The site on NADH dehydrogenase [ubiquinone] 1 alpha subcomplex assembly factor 3, from Alphaproteobacteria, posed a problem of mixed chemistry. Carboxylates, lysines and hydrophobic side chains lay close together across loops, strands and a helix, and a binder had to make up for the water it displaced from every polar group. The binder here was a 113-residue nanobody. All structures and binding effects described were computed, and none was measured.

Target sequence: MVLDASPVLSFDKQYIQSYGDTGFKVSDKAYTTPIIVFPESIEKWVLDKENEFSIKNFNPLLELKNKPEILLLGCGKVAKLVPEEIRDIMRNQGIVVEPMGTGAACRTFNVLVLEERNVAAALLPIE

Starting nanobody: DVQLQASGGGSVQAGGSLRLSCVASQNIDTANNEGWYRQVPGSQRERVALIRNDRTKYAGSVEGRFTISRDNAKNSIYLQMNNLKPEDSAVYYCRAPVREPYWGQGTQVTVSS

Computed backbone of the complex, before any changes:
Amino acid sequence: MVLDASPVLSFDKQYIQSYGDTGFKVSDKAYTTPIIVFPESIEKWVLDKENEFSIKNFNPLLELKNKPEILLLGCGKVAKLVPEEIRDIMRNQGIVVEPMGTGAACRTFNVLVLEERNVAAALLPIE
Amino acid sequence: DVQLQASGGGSVQAGGSLRLSCVASQNIDTANNEGWYRQVPGSQRERVALIRNDRTKYAGSVEGRFTISRDNAKNSIYLQMNNLKPEDSAVYYCRAPVREPYWGQGTQVTVSS
Repeated sequence: MVLDASPVLSFDKQYIQSYGDTGFKVSDKAYTTPIIVFPESIEKWVLDKENEFSIKNFNPLLELKNKPEILLLGCGKVAKLVPEEIRDIMRNQGIVVEPMGTGAACRTFNVLVLEERNVAAALLPIE
Repeated sequence: DVQLQASGGGSVQAGGSLRLSCVASQNIDTANNEGWYRQVPGSQRERVALIRNDRTKYAGSVEGRFTISRDNAKNSIYLQMNNLKPEDSAVYYCRAPVREPYWGQGTQVTVSS
């Protein structure tokens, strides 16, 4: 691997450029809300106000015909425990949920997309 | 589900122009890459033009002759094709990734000598 190889992905791939207290910059556009990033698309992550781990929060993944192998879950500053019920439901659909800090999730997403892995990232802002 | 409807194809003499349109059934975030592809029978679809956040990219064979554009109010992208050549003859497809890729049904472009 060339360490100074550009993080330049093909024009059609999403690339997380920055993240911080107030949000994200992805593929030259700013987002101030939680987001879900797929290899070629990005959307606002609509969360249940009362329960951040409601299974409904993961419908964008569960509704796909071609589900990602891995969901990177950017939990904010540090990884959080994901309820086993959620992990089991996702695993039964072939999706491994990997909770971590949002910064790690952003960096890991970029690497996995470059490797052409079928990955998604669901990201909370760091603050 | 997103549905894409492509139109504007037809027959034209070499050197002529056509404008393709693709209408989506819903708004698509401009950060999501949209584009035009083309295919001749027996070949794989090839990328012709892409647009994301008002940035554009073209295949070398069409650069300077084709222009992709977007009208978000109409949920549409367009491909203006000028100075058409017989080798531009193909079925043209629009594509939009929204969580996963969606394709239009295609519109035939035929350029005669």

Numbering runs sequentially along each chain, without an antibody scheme. Edited residues are always the nanobody's, and each design was compared with the template, the best sequence up to that point.

The first design combined T30->N in CDR1 with N53->Q in CDR2. T30 had only grazed target K29, while N53 hydrogen-bonded to the backbone of target S27. Predicted affinity fell. Q53 lay against target K29 without that bond, and N30 made only glancing contacts. Binder D29 and A31 also lost their polar links to the target, so the damage probably spread through CDR1.

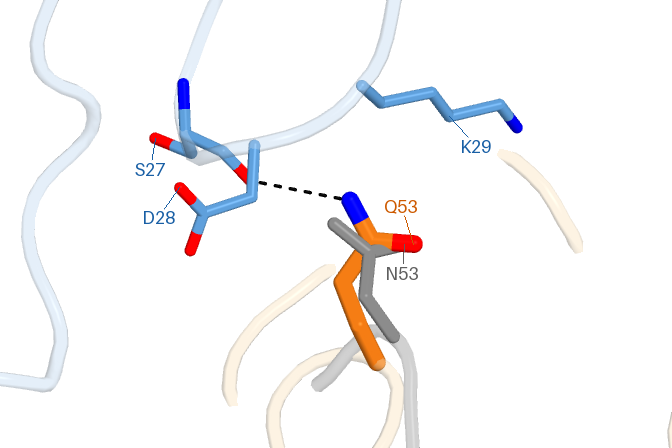
N53->Q beside target S27, D28 and K29, with the old side chain gray, the new one orange and target residues blue. Here and below, any dashes link polar atoms that lie close in one sampled model; the text counts only contacts that most of the models share.

R55->M and R95->H replaced arginines that formed salt bridges, R55 with target D28 and R95 with target E40. R55 also rested on target F11. The modelled interaction got weaker. M55 barely reached its partners and H95 had no steady contact, suggesting that these carboxylates needed long, positively charged side chains opposite them.

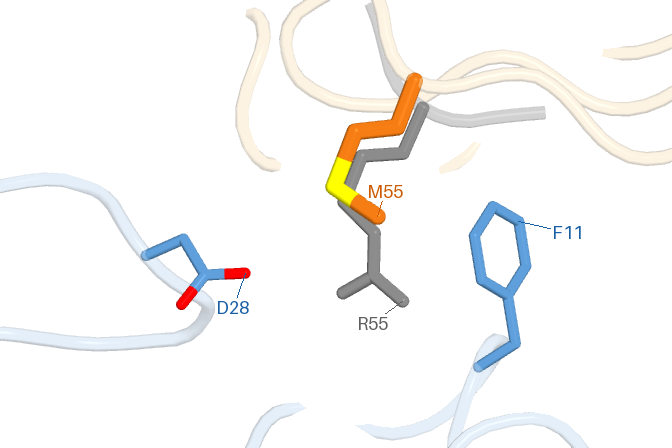
R55->M with target F11 and D28.

Next came R52->S with E100->D. R52 had hydrogen-bonded to the backbone of target F11 and K13 and leaned on F11 and S27. In CDR3, E100 lay against target L64 and K65 and bonded to the backbone of K65 and N66. The pair was predicted to weaken binding greatly, and no reliable pose emerged. Serine is far too short to replace arginine's reach, although this design could not apportion the blame.

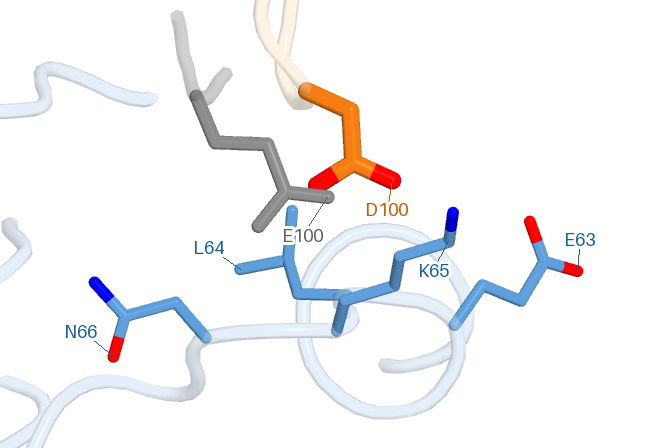
E100->D with target E63, L64, K65 and N66.

D29->E lengthened a residue that paired with target K29 and hydrogen-bonded to target Y31, while L50->Y enlarged one that sat on target F11. This was computed to be unfavorable. The nanobody shifted, Y50 met target V8 instead, and E29 found no steady partner. Binder A31 and N32 lost contacts too, as though the extra bulk could not fit the original arrangement.

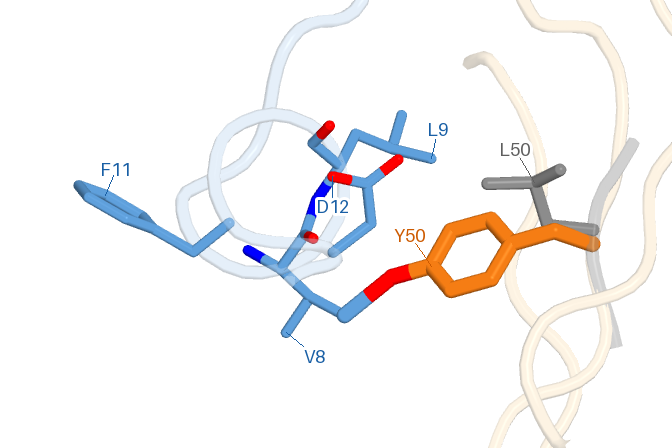
L50->Y with target V8, L9, F11 and D12.

D29->Q neutralized the same partner of target K29 and came with R99->K. R99 had lain across target F38, E43, P60 and L64, forming salt bridges with E43 and E63 and a backbone hydrogen bond with S41. Predicted affinity fell sharply. The complex could not be modelled with confidence. Lysine kept the charge but lacked the broad guanidinium that can span neighboring carboxylates, which may have compounded the loss at position 29.

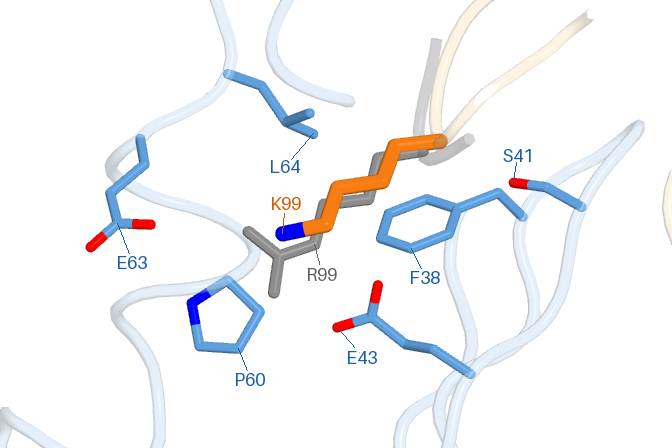
R99->K with target F38, S41, E43, P60, E63 and L64.

A31->L and N32->D altered adjacent CDR1 residues. A31 had touched target K29 and made a backbone hydrogen bond with Q14, and N32 sat against target S41 and bonded to the backbone of I42. The modelled interaction got much weaker, with no dependable pose. Leucine may have crowded the loop, and aspartate would have put a negative charge near target E40 and E43 while removing the amide donor.

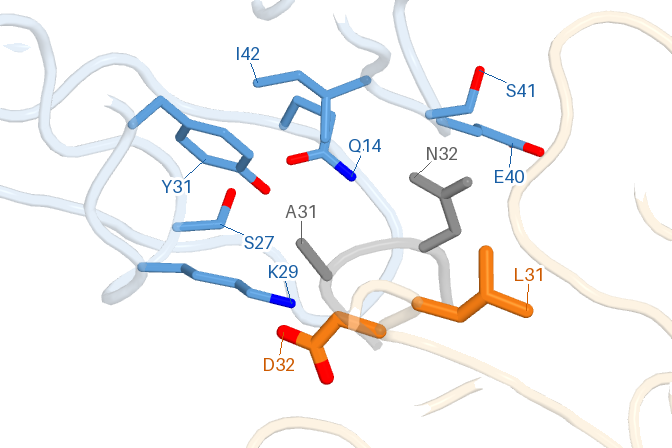
N32->D and A31->L with target Q14, K29, S41, I42 and their neighbors.

The following design paired N33->I, at a residue nestled against target F11 and D12, with R99->W, at the arginine that bridged target E43 and E63. The combination was computed to be strongly unfavorable. No convincing pose remained to inspect, but both edits offered hydrophobic groups to carboxylates that had previously had polar company.

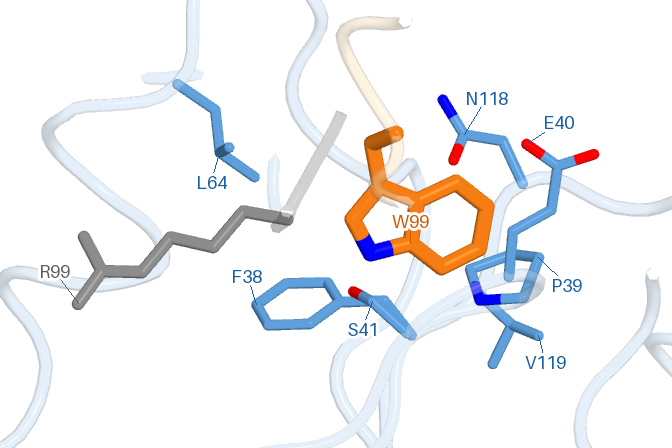
R99->W laid onto the earlier design's pose, with target F38, E40, S41, L64 and nearby residues.

D29->Y and N33->R put large side chains where small ones had met target K29 and Y31, and target F11 and D12, respectively. Predicted affinity dropped steeply, and the nanobody's placement became uncertain. Arginine might in principle have paired with target D12, but CDR1 perhaps lacked room for so much added volume.

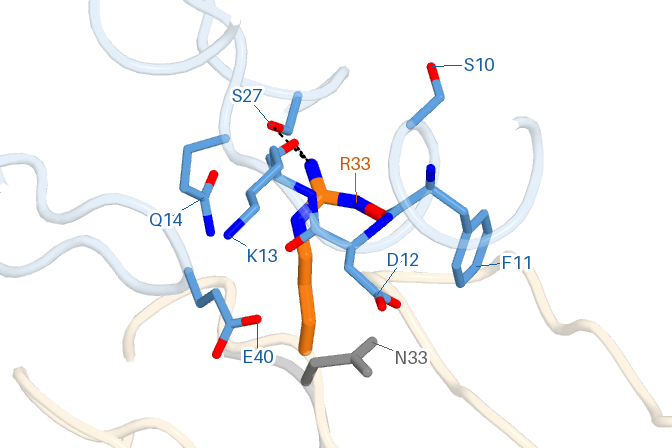
N33->R with target F11, D12, E40 and surrounding residues.

T30->E changed the threonine that brushed target K29, and R55->K changed the arginine that contacted target F11 and D28. Together they were predicted to strengthen binding, and this design became the template. K55 kept the salt bridge to D28, which methionine had not, so charge seemed to matter more here than the guanidinium itself. The contacts did not explain the gain, however. E30 had no steady partner, binder D29 lost its bond to target Y31, and binder A31 left target K29.

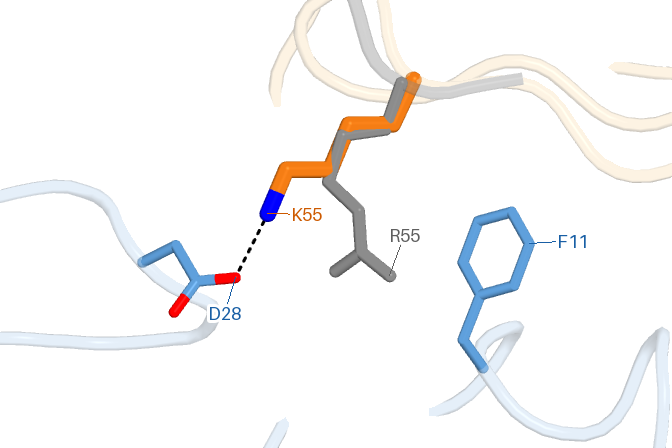
R55->K with target F11 and D28.

In CDR3, P97->V replaced a proline resting on target E40, and E100->D shortened the residue that held the target loop from L64 to N66. Predicted affinity rose, and both edits were carried forward. V97 still lay on E40, and D100 preserved the packing and backbone hydrogen bonds. Binder N53 gained contact with target K29, while R99 gave up its bond to target S41. The loop may have settled better, though neither edit could be credited alone. Aspartate's acceptability here pointed to R52->S as the likelier culprit in their earlier pairing.

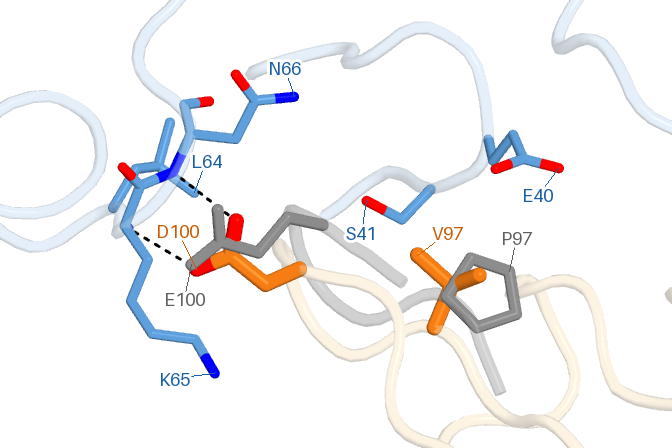
E100->D and P97->V with target E40, S41, L64, K65 and N66.

Y58->H changed a residue with no steady target contact, and R99->F replaced the arginine still engaging target E43, P60, E63 and L64. The modelled interaction weakened greatly, and no trustworthy pose was found. An aromatic ring could have suited the proline and leucine, but would have left the glutamates without their counter-charge.

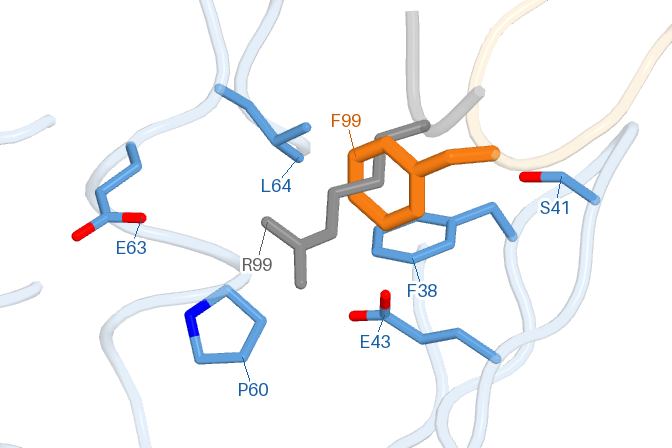
R99->F with target F38, S41, E43, P60, E63 and L64.

Y58->V revisited that noncontacting position, alongside R95->T at the salt bridge to target E40. These edits were computed to be unfavorable. Neither new residue held the target, and R52 slipped off target F11, although binder N33, R47 and L50 picked up some packing. As with histidine at position 95, losing the ion pair was a plausible cause.

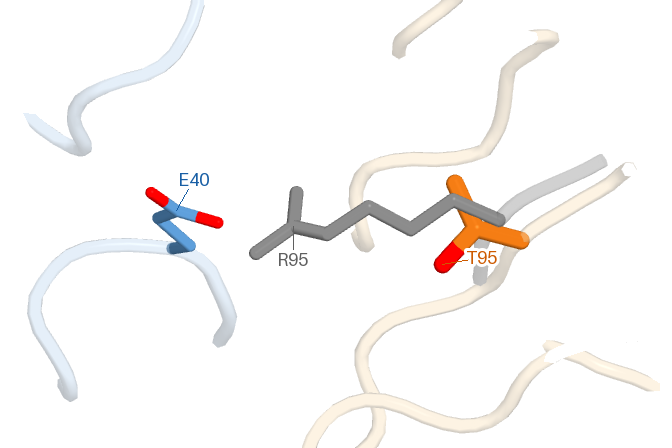
R95->T with target E40.

D29->N altered a residue that by now only skimmed target K29, and R52->I removed the arginine bonded to the backbone of target F11 and K13. Predicted affinity fell a long way. N29 made no steady contact, I52 only brushed target F11, D12 and Q14, and binder A31 and N53 lost hydrogen bonds as well. Like serine, isoleucine could not deliver donors to those backbone carbonyls, which probably loosened the neighboring contacts.

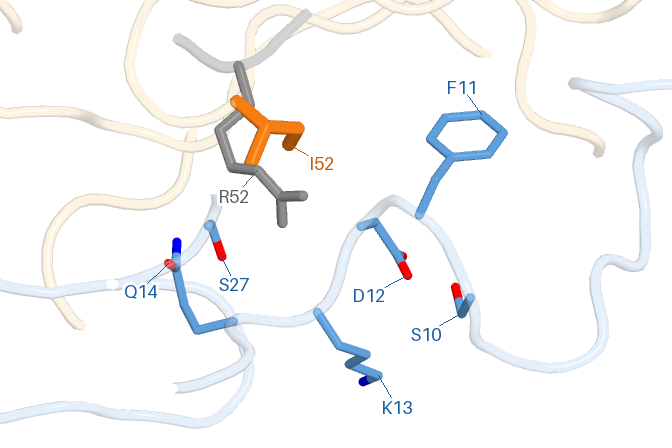
R52->I with the target loop from S10 to Q14, and S27.

K55->R restored the original residue opposite target F11 and D28, while D100->S removed the carboxylate facing the backbone of target K65 and N66. This design was predicted to weaken binding severely. R55 made the same contacts as the lysine had, but S100 merely grazed target L64. The lost hydrogen bonds were the likelier cause, since a short hydroxyl is a poor substitute for a carboxylate accepting from backbone amides.

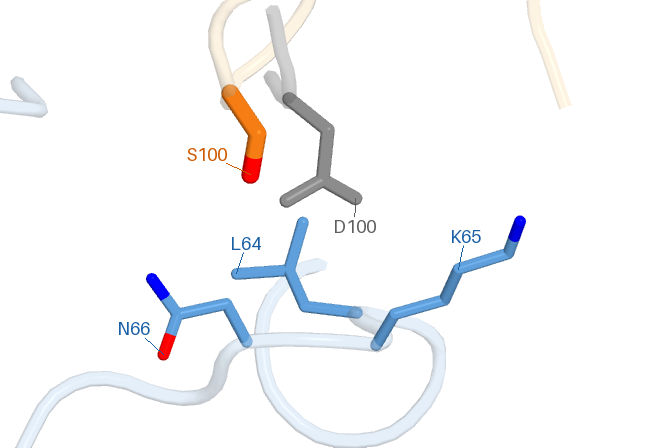
D100->S with target L64, K65 and N66.

D29->Q, at the marginal contact with target K29, was then joined by R99->I, at the bridge to target E43 and E63. The modelled interaction became far weaker. Q29 scarcely touched target I42. I99 packed against target F38, E43 and L64 but formed no salt bridge, and neighboring D100 lost its hold on target L64 and K65. Hydrophobic contact alone apparently could not anchor CDR3.

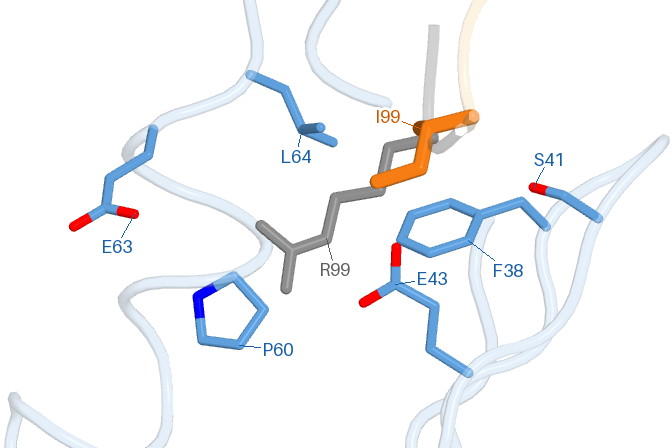
R99->I with target F38, S41, E43, P60, E63 and L64.

E34->Q neutralized a residue with no steady target contact, and K57->E reversed the charge of one lying on target F11. Predicted affinity rose, and both edits entered the template. Q34 remained out of contact and E57 still rested on F11, presumably through its methylenes. Binder N33 gained a hydrogen bond and packing with target E40, and R47 packed against target D12. Altered local electrostatics may have helped these neighbors settle, but the edits' separate effects were unresolved.

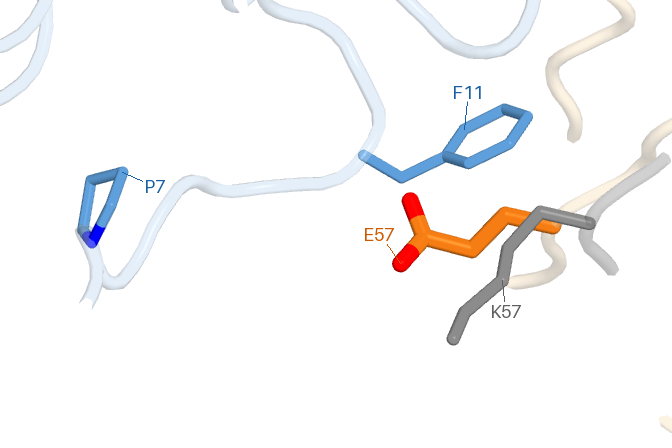
K57->E with target P7 and F11.

That last design was the best overall, with a confidently modelled interface and much stronger predicted binding than the start. It carried T30->E, E34->Q, R55->K, K57->E, P97->V and E100->D. In its final model, E30 did form a salt bridge with target K29, as did binder D1 with target K65.

Final nanobody: DVQLQASGGGSVQAGGSLRLSCVASQNIDEANNQGWYRQVPGSQRERVALIRNDKTEYAGSVEGRFTISRDNAKNSIYLQMNNLKPEDSAVYYCRAVVRDPYWGQGTQVTVSS

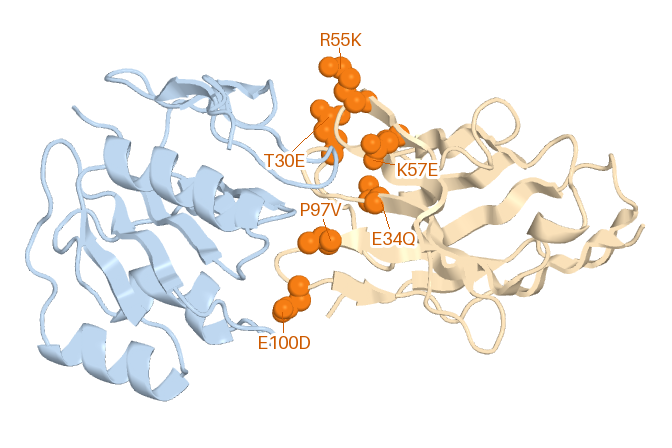
The final complex, with the target pale blue, the nanobody pale orange and side chains that differ from the start as orange spheres.

Because edits always came in pairs, the preferences at single positions remained inferences. The predictions favored positive side chains opposite the target's carboxylates: R47 at D12, lysine or arginine at position 55 for D28, R95 at E40, and especially R99, bridging E43 and E63 while lying on F38, P60 and L64. They also favored satisfying exposed target backbone, with R52 bonding to F11 and K13 and a carboxylate at position 100 bonding to K65 and N66. Target F11 was covered by the aliphatic parts of binder residues 50, 52, 55 and 57, and CDR1 fared best with an acidic residue near target K29 and compact A31, N32 and N33. The changes to avoid, by these predictions, were adding bulk in CDR1 or at position 50, replacing R99 even with lysine, and trading a salt bridge or backbone hydrogen bond for a hydrophobic or short neutral side chain.